Designing a minibinder against a transporter-associated domain-containing protein

The target is a transporter-associated domain-containing protein from Verrucomicrobiota, possibly a single domain of it: MDNIMAELVGDIHDEFDEEEETDFLRINQEEFVVEGGLSLNELSDHEPAIDLESGEVSTIGGYIVQQLGHLPDPGEKIEVEGFEAIVTSTDGRRIEQLRFVKLPEEVQEDHEVEAS

The starting design is a 73-residue minibinder: HHHHHLKEKEKEKEKLEKRERRKKRLRRYITVIYERIEDIRRRNGGGPFSKKDEKEVYYLYSLIGEFRYKLAQ

Predicted starting complex, target first:
């Protein structure tokens, strides 16, 4: 009884949604890929752990360039909100694609937990 | 009024360009997914995937299939 499809595939599918692939692709629980043109608001909708605001830029690619102060090369990495953001593609003017990998939570746990 | 046909051609050109950008995006997704699968394969020493990794790999291949289908449309 392979039952789960009715819940997943069911009911709310709209043809227009299918024609506009999102700029966000989930790989697994810890990893996703985004287009550089994805808005910061849309990014936070997909991954609430990332809540970025900037008065000057509206996209994640623009945000990364602003933080770095230059256009990165593919392969460059920057830490963003508990994730490692890896530049995977650029077109020479802007970031085309980024890969986000969640960082381990244990990175900063030297003295966090209180013994009860 | 004579600009009406030019505006319609510009709209059609923009639609085709949007479609091509979507196709490029899907191809980039496929590339990244294959790279992830290769990383998992290396983590397993080139041998059989662990049960945890097997589940992720099957999901990743299903995404590739979906994107290839959309690219063929």
């Amino acid at each position: 009884m392979d039952n789960i499809m009715a819940e997943l595939v069911g009911d709310i599918h709209d043809e227009f949604d299918e024609e506009e692939e999102t700029d966000f692709l989930r790989i697994n629980q810890e990893e996703f890929v985004v287009e550089g043109g994805l808005s910061l608001n849309e990014l936070s909708d997909h991954e609430p752990a990332i809540d970025l605001e900037s008065g000057e830029v509206s996209t994640i690619g623009g945000y990364i360039v602003q933080q770095l102060g230059h256009l990165p090369d593919p392969g460059e990495k920057i830490e963003v909100e508990g994730f490692e953001a890896i530049v995977t593609s650029t077109d020479g003017r802007r970031i085309e694609q980024l890969r986000f990998v969640k960082l381990p939570e244990e990175v900063q746990e030297d003295h966090e937990v209180e013994a009860s | 009024h004579h600009h009406h046909h030019l505006k319609e051609k510009e709209k059609e050109k923009e639609k085709l360009e949007k479609r091509e950008r979507r196709k490029k995006r899907l191809r980039r997704y496929i590339t990244v997914i294959y790279e992830r699968i290769e990383d998992i394969r290396r983590r397993n020493g080139g041998g059989p995937f662990s049960k945890k990794d097997e589940k992720e790999v099957y999901y990743l291949y299903s995404l590739i299939g979906e994107f290839r289908y959309k690219l063929a449309q």

All structures here are computed, so read each effect on binding as a prediction and not as a measurement.

Carrying Arg42→Glu, the binder is predicted to form a weaker interaction with the target than the parent sequence, here the starting design, does. Arg42, in the binder's first helix, has no lasting contact with the target, and the mutant cannot be placed reliably, so contacts do not explain the loss. One possibility is that a target this rich in acidic residues disfavors the swap from positive to negative charge. We keep Arg42.

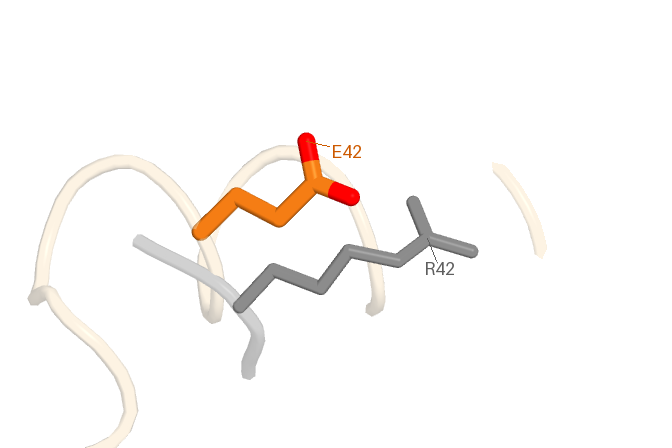
Arg42→Glu, with the old side chain gray and the new one orange; target residues, blue in these close-ups, are too distant to appear here. Dashes in these pictures mark polar contacts in a single prediction; the discussion ignores those that don't recur across predictions.

The Lys13→Ala/Lys18→Arg/Ser50→Pro mutant's predicted engagement with the target intensifies. Binder positions 13, in the first helix, and 50, in a loop, stay clear of the target before and after, while the new Arg18 just grazes the target's Glu18. Alanine favors helices and proline can stiffen a loop, so the benefit may lie in the binder's own fold, but we cannot credit any one change. This mutant becomes the parent sequence.

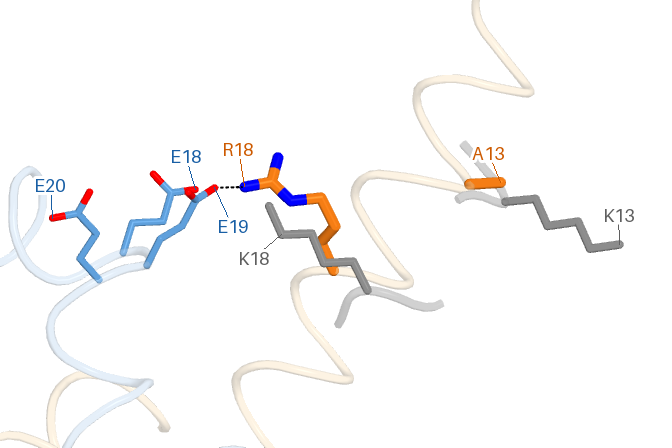
Lys18→Arg and Lys13→Ala, shown with the target's Glu18, Glu19 and Glu20.

The Glu8→Pro mutant is likely to bind the target about as well as the parent sequence. Neither side chain makes a stable contact with the target. Proline usually disrupts a helix, but this position lies near the beginning of the first one, where a disturbance presumably matters little to the interface. Glu8 stays.

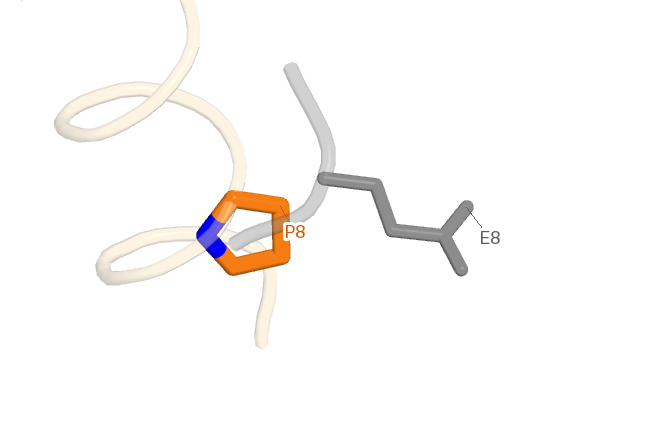
Glu8→Pro, with no target residue near enough to draw.

Against the target, the Leu63→Trp form is predicted to perform far worse than the parent sequence. Leu63, in the binder's second helix, rests against the target's Leu25, a hydrophobic residue on a strand. With tryptophan there, no reliable complex emerges. The likely lesson is that the space suits a leucine and cannot take a bulky double ring, however hydrophobic. We keep Leu63.

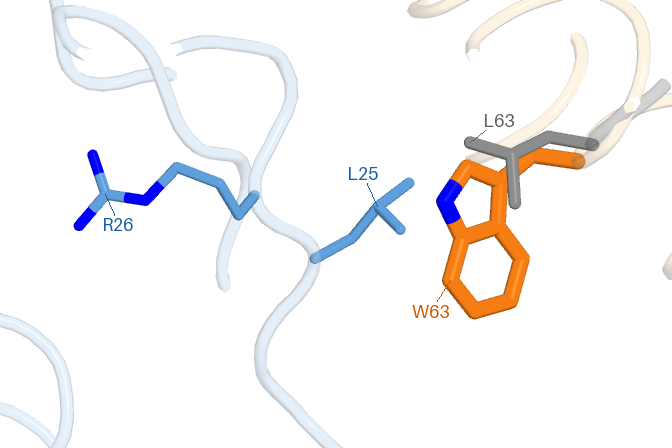
Leu63→Trp beside the target's Leu25 and Arg26.

The Ile33→Leu mutant binds the target worse, according to the prediction. Ile33 reaches the target's Leu25 from the first helix, and leucine does too; the binder's Arg36 even adds a contact with the target's Glu31. The contacts therefore do not account for the decline. The two side chains are equal in size but branch at different carbons, so isoleucine may simply fit more snugly. It is retained.

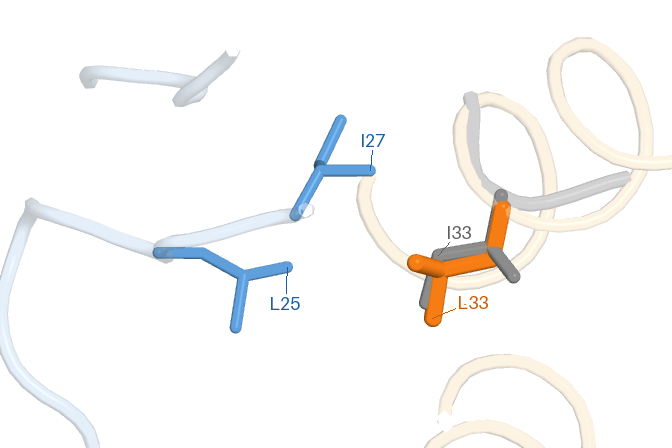
Ile33→Leu near the target's Leu25 and Ile27, with the old binder laid onto the new pose.

With Arg28→Asn/Leu60→Arg/Glu66→Ile, the modeled interaction is far weaker than that of the parent sequence. Arg28, in the first helix, forms salt bridges with the target's Glu35 and Glu96 and lies against its Glu96 and Gln97. In the second helix, Leu60 meets the target's Ile27, and Glu66 sits near the like-charged Glu21 of the target. The mutant has no dependable placement. Losing the salt bridges and putting a charge at a hydrophobic contact could each outweigh any relief from repulsion, but we cannot separate these effects. All three changes are dropped.

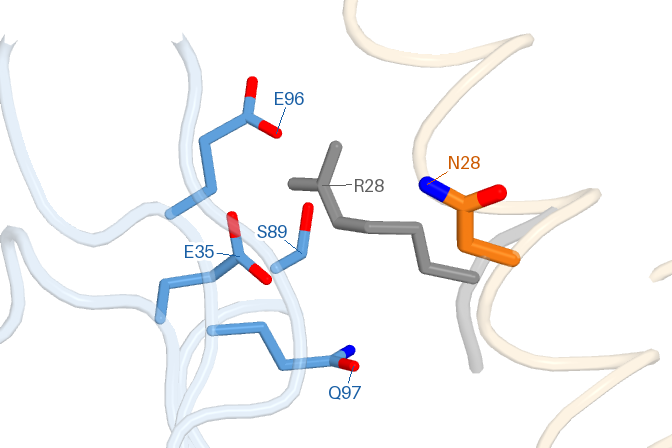
Arg28→Asn with the target's Glu35, Ser89, Glu96 and Gln97, the mutant laid onto the earlier design's pose.

The Arg25→Asn mutant's engagement with the target likely fades sharply. From the first helix, Arg25 makes a salt bridge with the target's Asp23 and leans on its Glu35. Asparagine is short and neutral, and the mutant finds no convincing position on the target. Because this is a single change, we can infer that arginine's reach, its charge or both matter at this acidic patch. Arg25 stays.

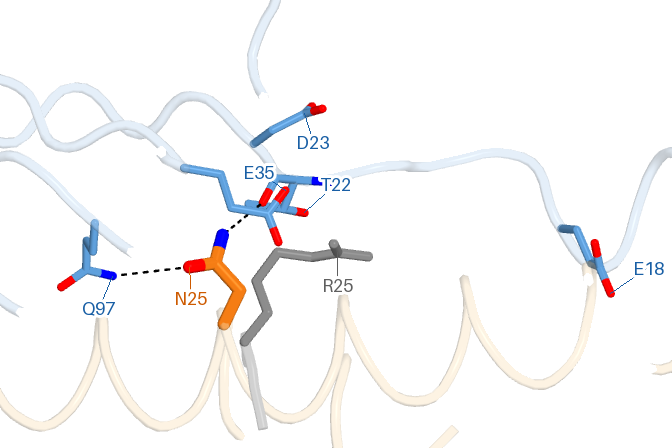
Arg25→Asn among the target's Glu18, Thr22, Asp23, Glu35 and Gln97.

The Leu60→Val mutant is expected to bind much less avidly than the parent sequence. Leu60 lies against the target's Ile27, whereas the valine version gives no trustworthy complex. Valine is still hydrophobic, but it is one carbon shorter and less suited to a helix, so it may fall short of that residue or unsettle the second helix. Even a conservative change can be costly, and we keep leucine.

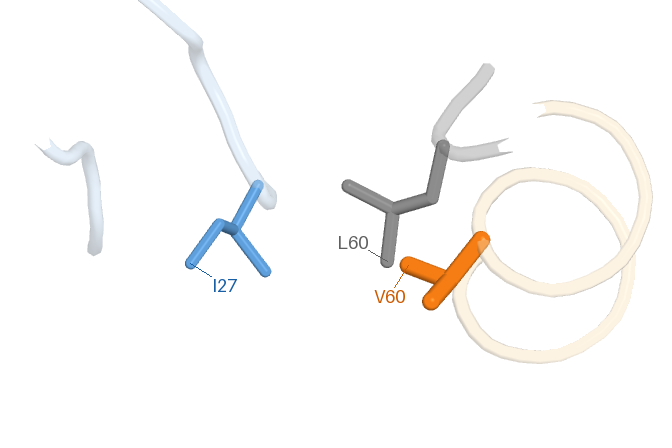
Leu60→Val opposite the target's Ile27.

The Arg18→Ser/Arg28→Phe/Glu56→Phe form performs far worse than the parent sequence in the prediction. Arg18 only brushes the target's Glu18, but Arg28 holds the two salt bridges to the target's Glu35 and Glu96, and Glu56, in the second helix, hydrogen-bonds to the target's Asn28. No reliable complex is found. Phenylalanine can supply neither kind of polar bond, which plausibly explains the loss, although the blame cannot be divided. The parent sequence stands.

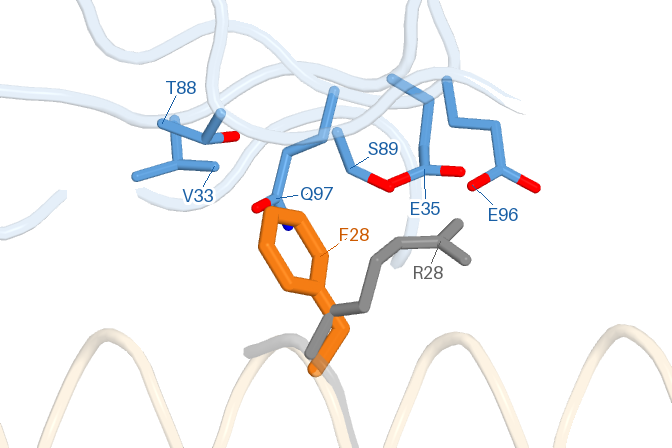
Arg28→Phe near the target's Val33, Glu35, Glu96 and Gln97, the mutant laid onto the earlier design's pose.

The Glu35→Gln mutant binds the target better, probably. This position in the binder's first helix makes no persistent target contact with either side chain, so contacts offer no explanation. Glutamine keeps roughly the shape of glutamate while removing a negative charge, which may ease long-range repulsion from the acidic target. We carry Gln35 forward in the new parent sequence.

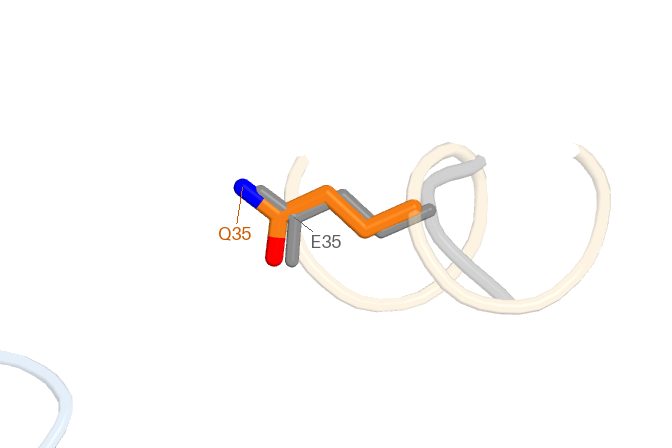
Glu35→Gln in the binder, with no target residue close enough to show.

Carrying Asp39→Glu, the binder forms a stronger predicted interaction than the parent sequence does. Asp39, in the first helix, has no regular partner on the target. Glutamate has the same charge and one more methylene, and it makes a salt bridge with the target's Arg99. There are apparent costs: Glu39 lies near the target's Glu31, and the binder's Arg36 is now close to the target's Arg99, both like-charge pairs. The new bridge seems to outweigh them, and this mutant becomes the parent sequence.

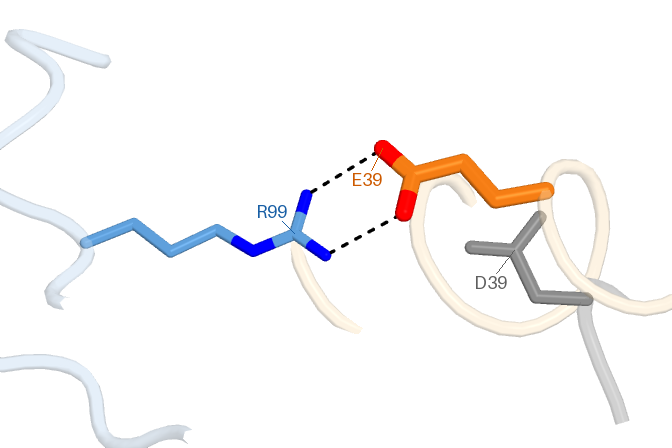
Asp39→Glu with the target's Arg99.

The Glu14→Trp/Lys15→Phe/Arg28→Leu mutant's engagement with the target likely weakens. All three sites are in the first helix. Positions 14 and 15 previously had no stable contacts; Trp14 now meets the target's Ile12, while Phe15 finds no partner. Leu28 touches the target's Ser89 but gives up arginine's bridges to the target's Glu35 and Glu96.

The neighbors adjust as well. The binder's Lys24 pairs with the target's Glu96 and the binder's Tyr29 touches the target's Gln97, but Arg25 loses its bridge to the target's Asp23. The new contacts may soften the loss without repaying it. We adopt none of these changes.

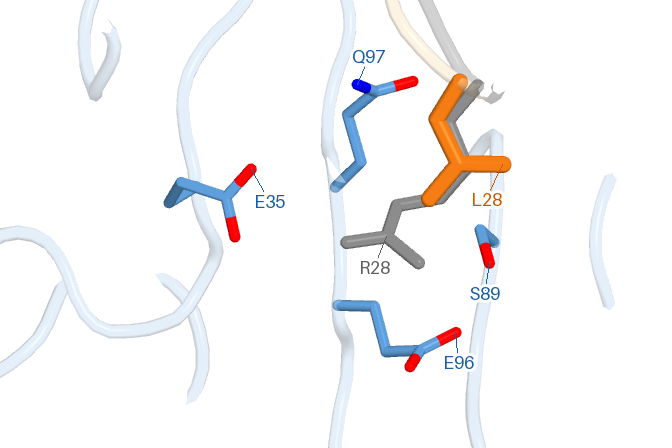
Arg28→Leu among the target's Glu35, Ser89, Glu96 and Gln97.

The Arg18→Lys mutant is likely to bind about as well as the parent sequence. In the current complex Arg18 has no lasting contact, while lysine, the original residue, forms a salt bridge with the target's Glu18. An extra bridge evidently need not help, perhaps because this one is peripheral and competes with water. The result also hints that Lys18→Arg contributed little to the earlier gain. Arg18 remains.

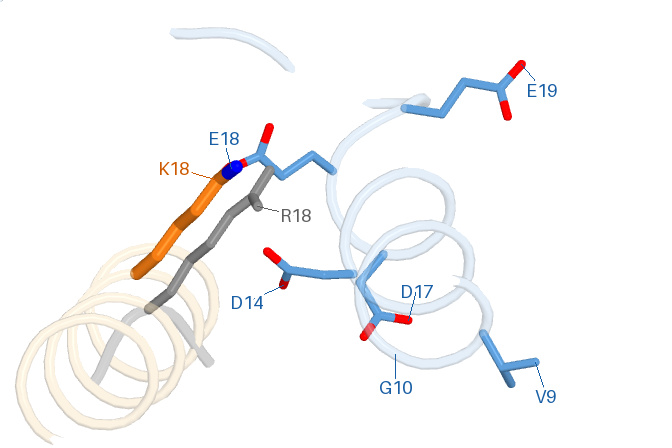
Arg18→Lys near target residues including Asp14, Asp17, Glu18 and Glu19.

Against the target, the Thr31→Ala form is modeled to perform on a par with the parent sequence. Although position 31 lies between interface residues of the first helix, neither side chain engages the target. The binder's Arg22 picks up a contact with the target's Glu19, to no evident benefit. We keep Thr31.

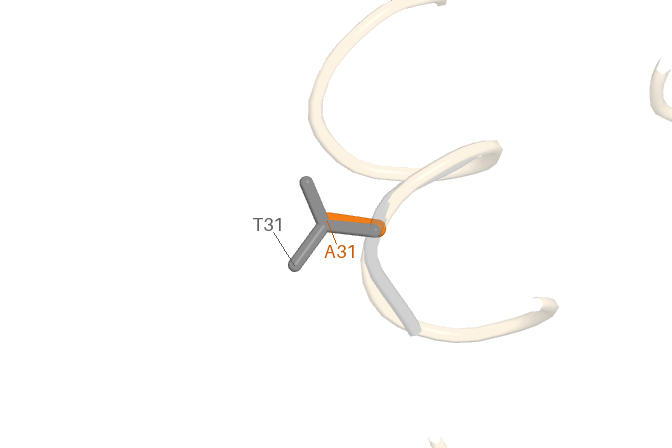
Thr31→Ala, with the old binder laid onto the new pose and no target residue within drawing range.

The Glu12→Ala mutant binds the target about equally, probably. Position 12, early in the first helix, has no stable target contact either way. Like Glu35→Gln, this change removes a negative charge, so any benefit from doing so seems to depend on location and not on net charge alone. Glu12 stays.

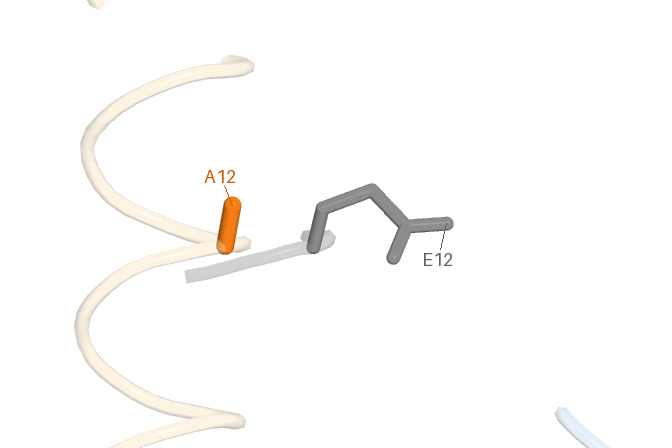
Glu12→Ala, with no target residue nearby to draw.

With Arg18→Gln/Arg28→Gln/Glu56→Phe, the predicted interaction is far weaker than that of the parent sequence. Arg18 has no regular contact to lose, but glutamine at 28 cannot form salt bridges with the target's Glu35 and Glu96, and phenylalanine at 56 cannot hydrogen-bond to its Asn28. The mutant cannot be positioned with any certainty and is set aside. Every mutant lacking Arg28 has fared worse, which suggests that it matters, though each carries other changes too.

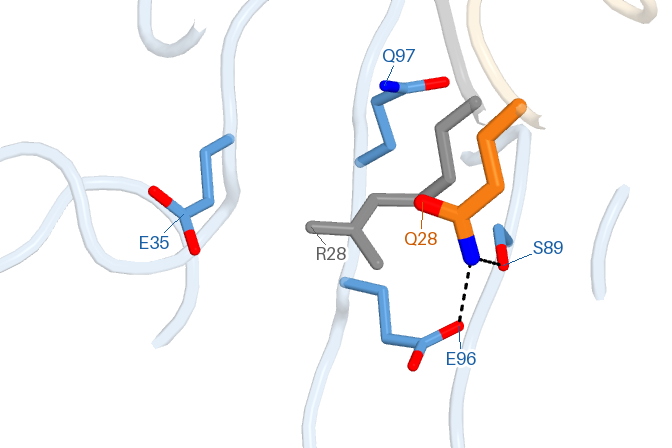
Arg28→Gln facing the target's Glu35, Ser89, Glu96 and Gln97.

The Arg68→Lys mutant's engagement with the target likely remains steady. Both residues are positive, and neither maintains a contact with the target from this spot late in the second helix, so the exchange presumably alters little that the target encounters. Arg68 is kept.

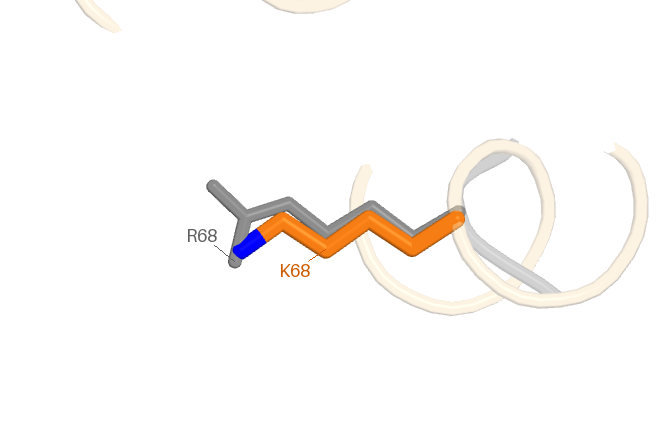
Arg68→Lys, too far from the target for any of its residues to appear.

The Tyr29→Phe/Tyr59→Phe/Tyr69→Trp mutant is expected to bind about as well as the parent sequence. Tyr29 hydrogen-bonds to the backbone of the target's Thr22 and Phe24, and its ring lies against the target's Leu25 and Val33. Phe29 loses the bonds but keeps those contacts, and also touches the target's Thr22 and Asp23. In the second helix, Phe59 loses tyrosine's bond to the backbone of the target's Arg26 but still meets its Ile27; position 69 stays out of contact.

The binder settles into a shifted position. The rings may matter more than the hydroxyls, or the new fit may compensate for the lost bonds. We keep all three tyrosines.

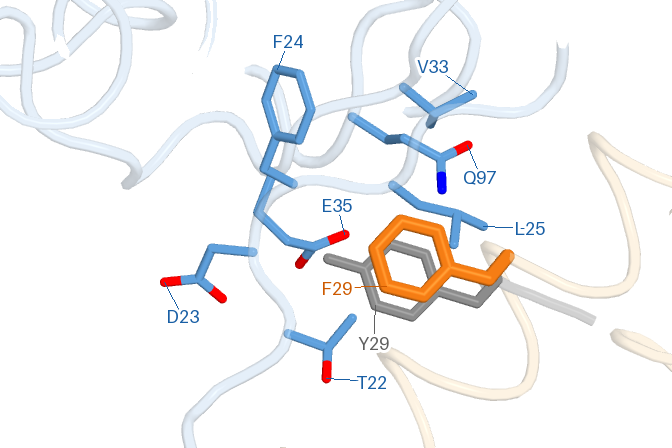
Tyr29→Phe with target residues including Thr22, Asp23, Phe24, Leu25 and Val33.

The Glu39→Arg form is predicted to perform far worse than the parent sequence. The charge relationships reverse: Arg39 forms a salt bridge with the target's Glu31 but sits near its positive Arg99. The binder shifts, its Tyr29 loses the hydrogen bond to the target's Phe24 backbone, and its Arg36 moves away from the target's Arg99. The two bridges are apparently not interchangeable, perhaps because Arg36 already pairs with the target's Glu31. Glu39 stays.

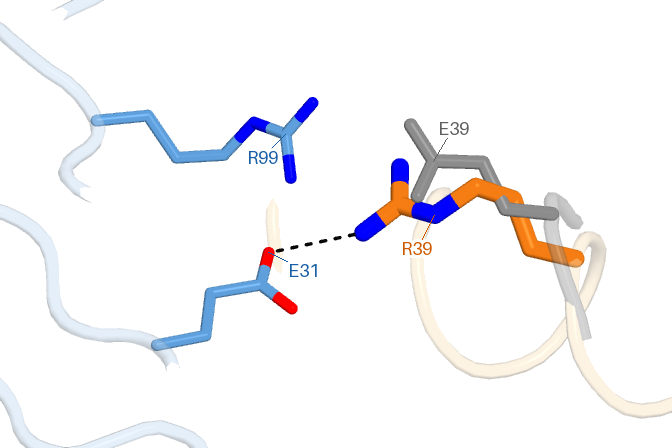
Glu39→Arg with the target's Glu31 and Arg99.

The best design overall carries Lys13→Ala/Lys18→Arg/Ser50→Pro/Glu35→Gln/Asp39→Glu. It has a confidently modeled interface and is predicted to bind far better than the starting design.

Its sequence is: HHHHHLKEKEKEAEKLERRERRKKRLRRYITVIYQRIEEIRRRNGGGPFPKKDEKEVYYLYSLIGEFRYKLAQ

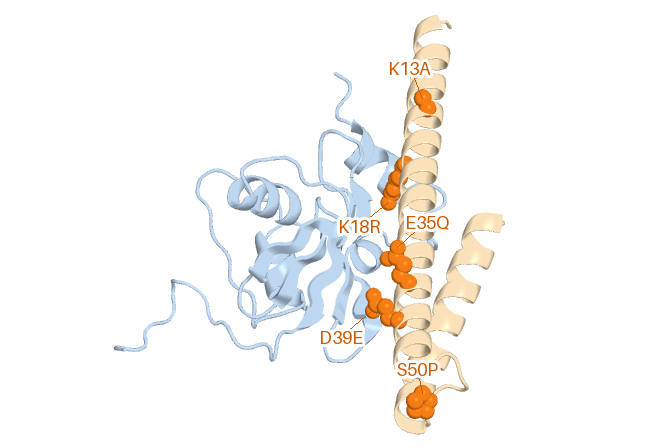
The whole final complex, with the target pale blue, the binder pale orange and the side chains that differ from the start as orange spheres.

For this target, the predictions favor closely fitted hydrophobic side chains over the strand residues Leu25, Ile27 and Val33. The binder's Ile33, Leu63 and Phe67 cover the first, Leu60 and Tyr59 the second, and Tyr29 and Val32 the third. Aromatic rings suit binder positions 29 and 59, where the hydroxyls appear optional. Elsewhere shape looks critical: leucine at 33, valine at 60 and tryptophan at 63 are all disfavored.

Around this patch, the predictions favor long side chains matched to the local charge: binder Arg25 for the target's Asp23, Arg28 for its Glu35 and Glu96, Arg36 for its Glu31, and Glu39 for its Arg99, with Glu56 bonding to its Asn28. The evidence for positions 25 and 39 comes from single changes, that for 28 and 56 from combined ones, and that for 36 from contacts alone. Outside the interface, the models prefer glutamine to glutamate at binder position 35. They argue against glutamate at 42, arginine at 39, and trading the central salt bridges for neutral side chains.